# Designing a minibinder against the chaperone NapD

The target was the chaperone NapD from Betaproteobacteria.

Target sequence: MAEVHITSAVAFVKPERAVAIAADIVRRGLADVPQADDASGRLVVLIEKPSTGDVLDTIDAIRALNGVLAIHLVYQHVEDESVLAEDHS

Starting binder sequence: SREAIRRFARQLARQFGEEAERLLAEKAPEIAGLSDEERRRVYERILSDLATAMRHHFRRYPERVVQ

Here is the predicted structure of the unmutated complex.
Amino acid sequence: MAEVHITSAVAFVKPERAVAIAADIVRRGLADVPQADDASGRLVVLIEKPSTGDVLDTIDAIRALNGVLAIHLVYQHVEDESVLAEDHS
Amino acid sequence: SREAIRRFARQLARQFGEEAERLLAEKAPEIAGLSDEERRRVYERILSDLATAMRHHFRRYPERVVQ
Repeated sequence: MAEVHITSAVAFVKPERAVAIAADIVRRGLADVPQADDASGRLVVLIEKPSTGDVLDTIDAIRALNGVLAIHLVYQHVEDESVLAEDHS
Repeated sequence: SREAIRRFARQLARQFGEEAERLLAEKAPEIAGLSDEERRRVYERILSDLATAMRHHFRRYPERVVQ
């Protein structure tokens, strides 16, 4: 696979579960969670995977965690890894 | 750069999340007393509607959209 998908999403979770869910997402290697708001249960999730299918599988896995109310894609950028490999001196 | 793309993706998600939270706060009376399943449907509807509005915003930055 020669692609990198850089995707961000927003999840809303039960506030009492926010710390545990964010930790679980990172622990499982599903995504990074650069922002988590415990008071509102709002998480920003950054997903980097080689295909659209992998991104969607990741979102499905997060949605299935206990206490997740919703998750939605916000931004997606697809980069060809062969282009990145050519960018050398 | 890949780092710039990551920063942009996070910034958009942060802005999206803040706006979604405001919309949810407006619906707080309607959400009160709903079952967990009903709450999920309300949250999903609000996020989906906002994402549709954000897609029009993305048309201002076509070089970042692969669709």

All structures and binding outcomes here were computed, and none was tested by experiment.

## Step 1: R10I, R14E, P29E

Together, the binder edits R10I, R14E and P29E were predicted to boost binding. On the binder's first helix, I10 kept the arginine's contact with target P34 and also reached target L46, while E14 added a hydrogen bond to target Q35. Position 29 made no lasting contact. Both the nonpolar packing and the hydrogen bond may have helped. This design became the template, the base for further edits.

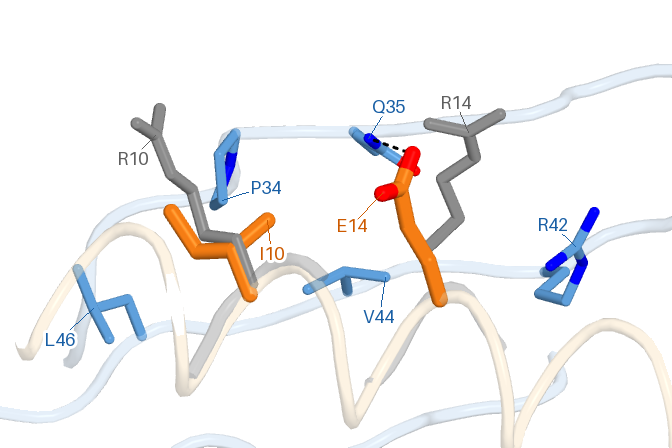
R10I and R14E near target P34, Q35 and L46, with old side chains gray, new ones orange and target residues blue. Here and below, any dashes link polar atoms that lie close in one sampled model; a bond that most other predictions lack is treated as absent in the text.

## Step 2: I5V, E18Q, R59E

The edits I5V, E18Q and R59E were predicted to be neutral. Although one carbon smaller than isoleucine, V5 still lay against target I6 and H77. Position 18 only grazed target R42 either way, and loop position 59 stayed off the interface. The template was unchanged.

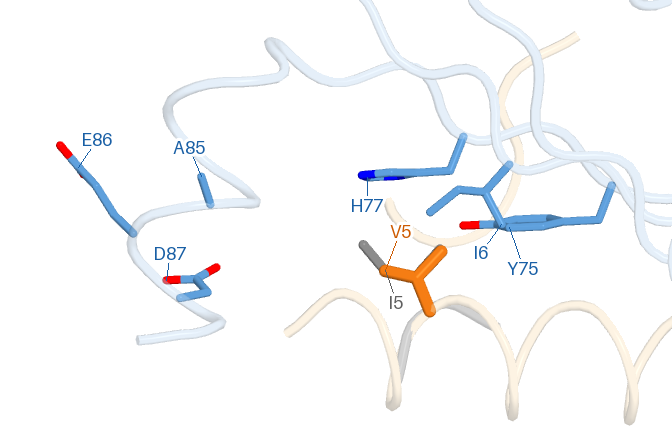
I5V beside target I6, Y75 and H77.

## Step 3: I5V, E44D, V66L

With I5V, E44D and V66L, the design ranked about level with the template and was not kept. Valine again preserved the contacts at position 5. On the second helix, D44 remained marginal, brushing target L69 and A70, while loop position 66 had no steady partner. Binder R39 lost its packing against target L69 at no evident cost.

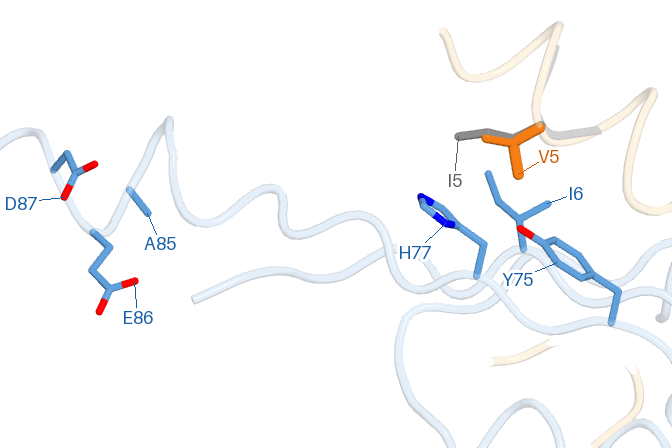
I5V with target I6 and H77 nearby.

## Step 4: A13V, E14N, V66M

Predicted affinity fell with A13V, E14N and V66M, so the template stood. Binder A13 had rested on target V44 and V74, and valine additionally met target S8, A9 and V10. N14 kept the hydrogen bond to target Q35 but lost the packing, and M66 made no stable contact. More contact was no advantage here, possibly because a branched side chain crowded the target's strands.

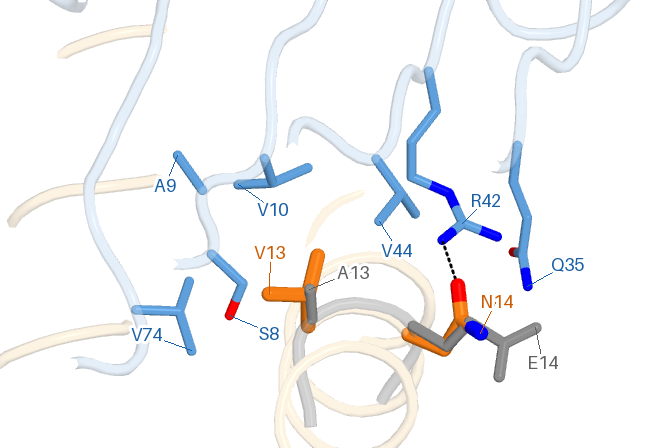
A13V and E14N among target S8, V10, Q35, V44 and V74.

## Step 5: E18Q, R55L, R59E

Combining E18Q, R55L and R59E left predicted binding essentially unchanged, and the template stayed. Q18 skimmed target R42 as glutamate had, and positions 55 and 59 did not engage the target. The negative charge at position 18 therefore seemed dispensable.

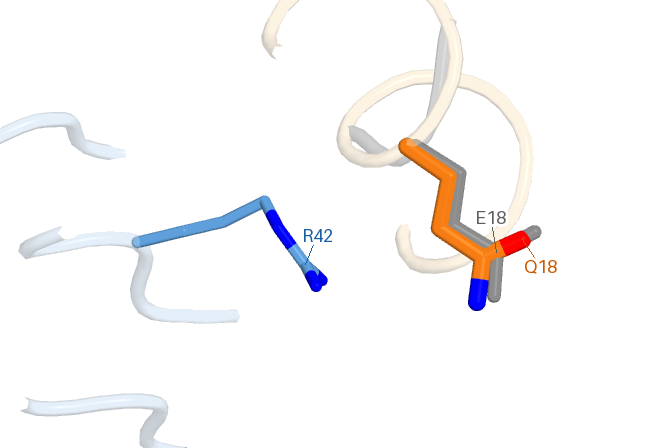
E18Q next to target R42.

## Step 6: L12S, R40L, E44I

The variant carrying L12S, R40L and E44I ranked far worse and was discarded. Binder L12 had packed against target Y75, which the small, polar serine hardly reached. L40 retained contact with target L69, while I44 lost the glutamate's faint contacts. The binder shifted, its I10 leaving target L46 and its E21 and L24 losing their packing against target F12. Uncovering the Y75 ring was a plausible cause, though it was not tested alone.

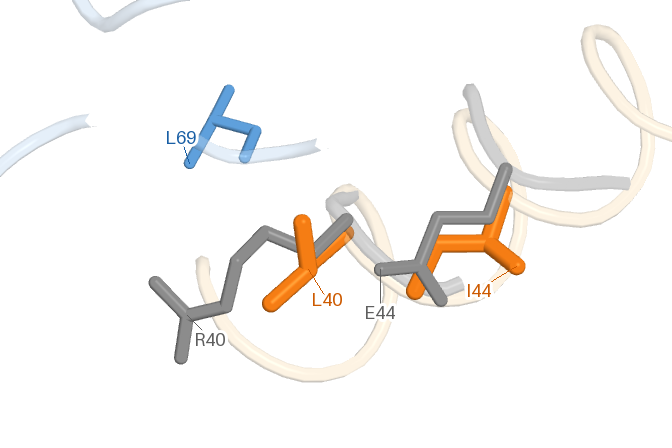
R40L and E44I near target L69, with the old binder laid onto the new pose.

## Step 7: G17A, L47F, V65T

G17A, L47F and V65T were predicted to be strongly deleterious and were dropped. Binder G17 had lightly touched target V10, F12 and R42, whereas alanine pressed against V10 and R42. On the second helix, F47 met the same target residues as leucine: F12, A70 and H72. Position 65 stayed unengaged. Extra bulk at either close-fitting site may have hurt, but the contacts did not settle the cause.

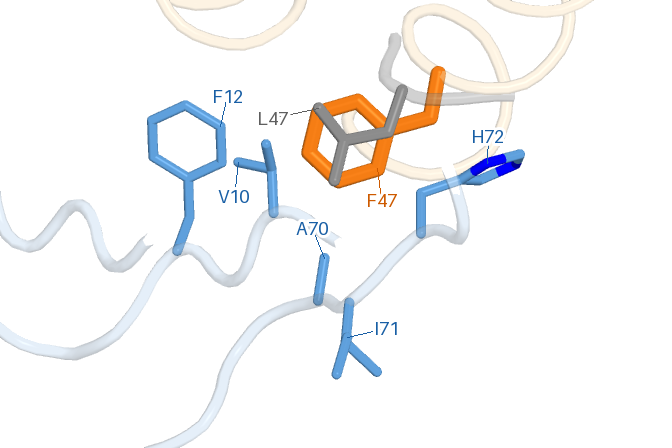
L47F beside target F12, A70 and H72.

## Step 8: R2M, R6E, D36E

With R2M, R6E and D36E, predicted affinity fell steeply, and the template was retained. The variant could not be placed reliably on the target. In the template, binder R2 and R6 both formed salt bridges with target E48, and binder D36 paired with target K14. Removing both positive charges and putting a negative one near E48 probably turned attraction into repulsion.

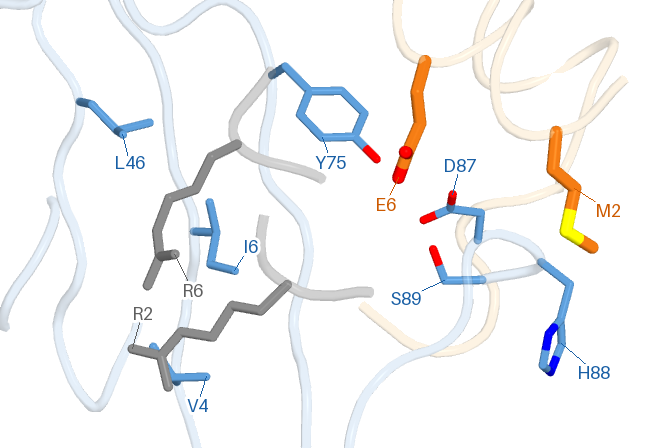
R2M and R6E near target V4, I6 and L46, with the variant laid onto the template's pose.

## Step 9: R6L, E14D, A20K

The design with R6L, E14D and A20K was predicted to bind much worse and was set aside. Its position on the target was uncertain, leaving only the old contacts as clues. Leucine could not reproduce the salt bridge from R6 to target E48, aspartate had less reach toward target Q35, and lysine brought length and charge where A20 had sat against target F12. Any of these could have contributed.

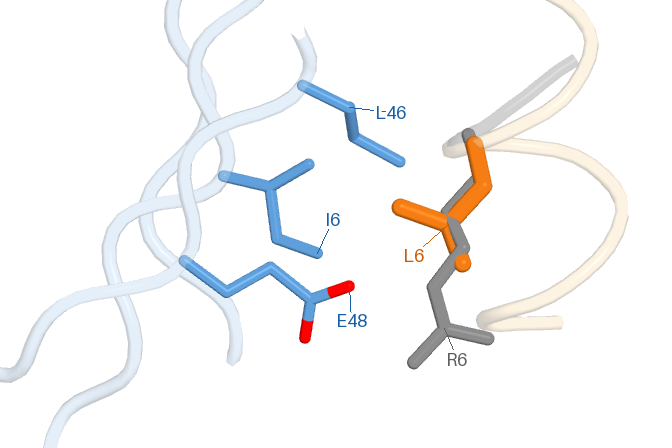
R6L with target I6, L46 and E48.

## Step 10: A13F, A51L, V66L

A13F, A51L and V66L were predicted to diminish binding sharply and were not adopted. No dependable bound arrangement emerged. As with valine in step 4, the space between binder position 13 and target V44 and V74 may have been too small. However, L51 also added bulk where alanine had just reached target H72. V66L had already appeared in a neutral variant.

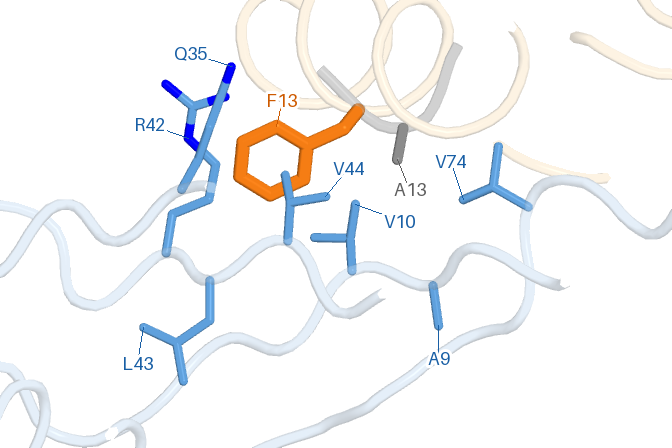
A13F among target V10, V44 and V74, with the variant laid onto the template's pose.

## Step 11: G17V, E18R, E44N

The combination of G17V, E18R and E44N ranked far worse than the template, which remained in place. V17 pressed on target V10 and R42, R18 lost touch with the target, and N44 stayed peripheral. The binder moved, separating its A13 from target V74 and its A20 from target F12. Together with step 7, this suggested that glycine at position 17 let the helix sit close.

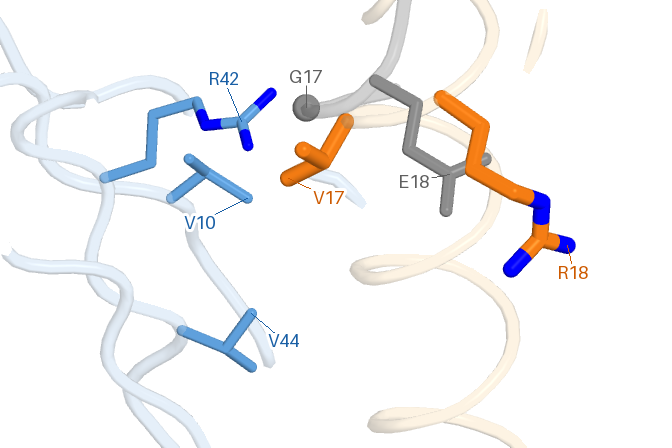
G17V and E18R near target V10, R42 and V44.

## Step 12: I5V, E18Q, R39K

Predicted affinity rose with I5V, E18Q and R39K, and all three entered the template. V5 kept its contacts with target I6 and H77, and Q18 still grazed target R42. On the second helix, K39 touched target L69 more lightly than arginine had. These contacts did not explain the gain. R39K was the only edit not already seen in a neutral variant, but it was never tried alone.

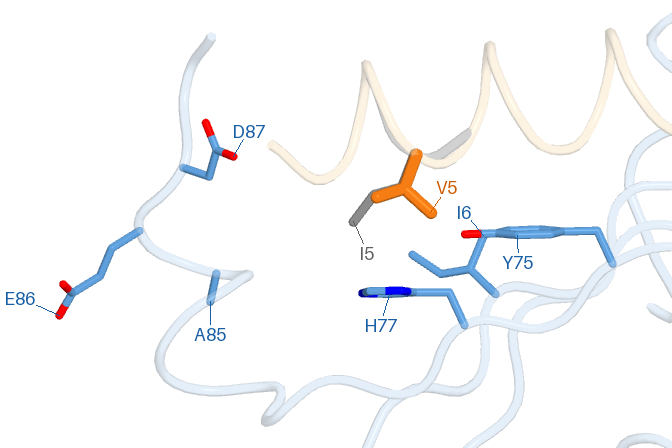
I5V alongside target I6, Y75 and H77.

## Step 13: L12Y, R59E, P62A

Against the new template, L12Y, R59E and P62A were predicted to be deleterious and were rejected. Y12 kept the leucine's contact with target Y75 and added target V74, while loop positions 59 and 62 lay off the interface. A rigid aromatic ring may have fitted less well, or losing the proline may have loosened the loop.

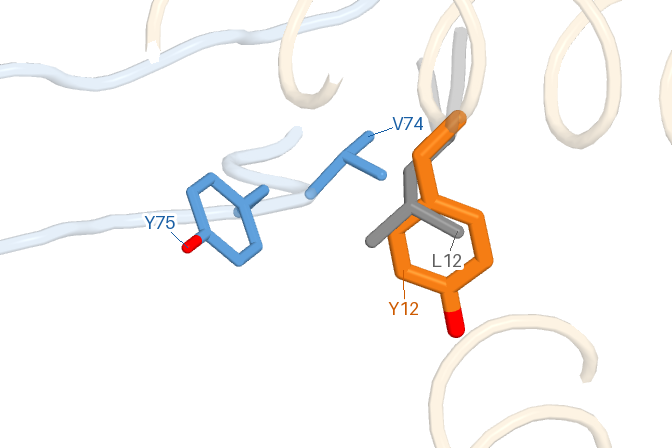
L12Y beside target V74 and Y75.

## Step 14: E44D, R55L, P62A

The design bearing E44D, R55L and P62A ranked worse and was not kept. In this template binder E44 rested against target A70, which the shorter aspartate scarcely reached. Positions 55 and 62 had no steady partners. E44D had been tolerated in step 3, when that contact was marginal, so its length may have mattered more now. P62A, shared with step 13, was another candidate.

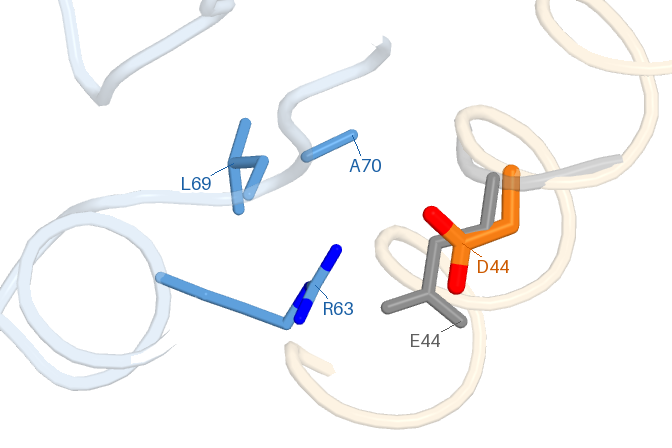
E44D near target R63, L69 and A70.

## Step 15: A9I, R64V, V66I

A9I, R64V and V66I were predicted to diminish binding, leaving the template as it was. I9 kept the backbone hydrogen bond to target S8 and the contact with target Y75, and spread onto target I6, T7, S8 and L46. Meanwhile binder R2 left target V4, binder V5 left target I6, and binder E14 lost its hydrogen bond to target Q35. The loop edits made little or no contact, so the larger I9 may have disturbed the helix's fit.

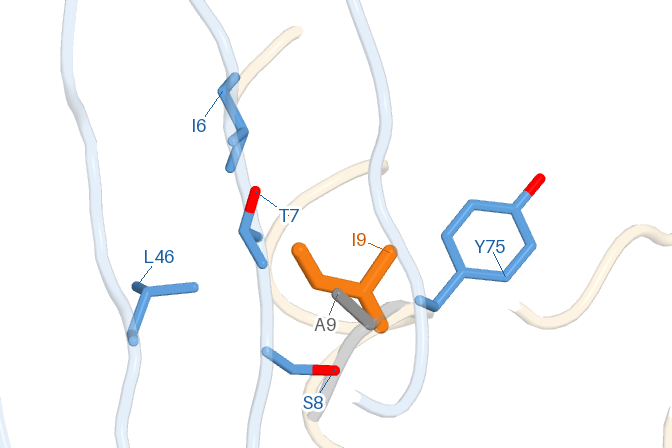
A9I among target I6, T7, S8, L46 and Y75.

## Step 16: I10T, E21Y, L47V

With I10T, E21Y and L47V, the design was predicted to bind far worse and was discarded. T10 kept target P34 but lost L46. Y21 still lay against target F12 and S40, but gave up the hydrogen bond to S40 and the salt bridge with target R42. V47 no longer reached target A70. These losses apparently outweighed any relief from removing a negative charge near target D37.

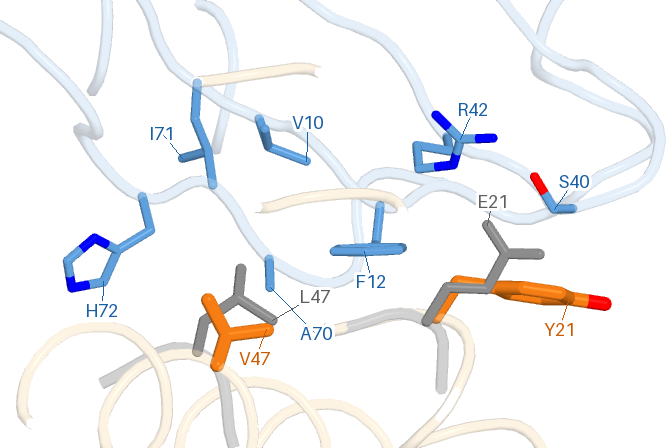
E21Y and L47V near target F12, S40, R42, A70 and H72.

## The final design

The best design came from step 12. It carried I5V, R10I, R14E, E18Q, P29E and R39K, and was predicted to bind better than the start, with a confidently modelled interface.

Final binder sequence: SREAVRRFAIQLAEQFGQEAERLLAEKAEEIAGLSDEEKRRVYERILSDLATAMRHHFRRYPERVVQ

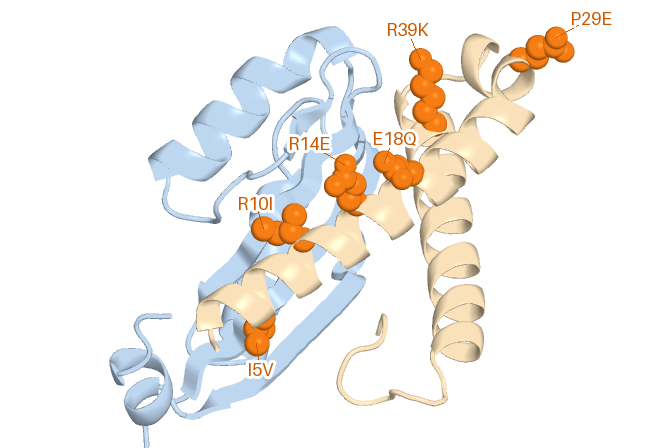
The final complex, with the target pale blue, the binder pale orange and side chains that differ from the start as orange spheres.

## What the predictions favored

The predictions favored a first helix lying close against NapD's strands, with small residues at binder positions 9, 13, 17 and 20. Around these, they favored medium aliphatic side chains: valine or isoleucine at 5, I10 on target P34 and L46, L12 on target Y75, and L47 on target F12, A70 and H72. Binder F8, F16, L24 and Y43 completed the packing but were never varied.

The preferred polar pairings were binder R6 with target E48, binder E14 with target Q35, binder E21 with target S40 and R42, and binder D36 with target K14. Because edits came in groups, each preference remained an inference. Overall, the predictions argued against enlarging the small positions, replacing L12 or L47, or breaking the salt bridges, even when a new side chain touched more of the target.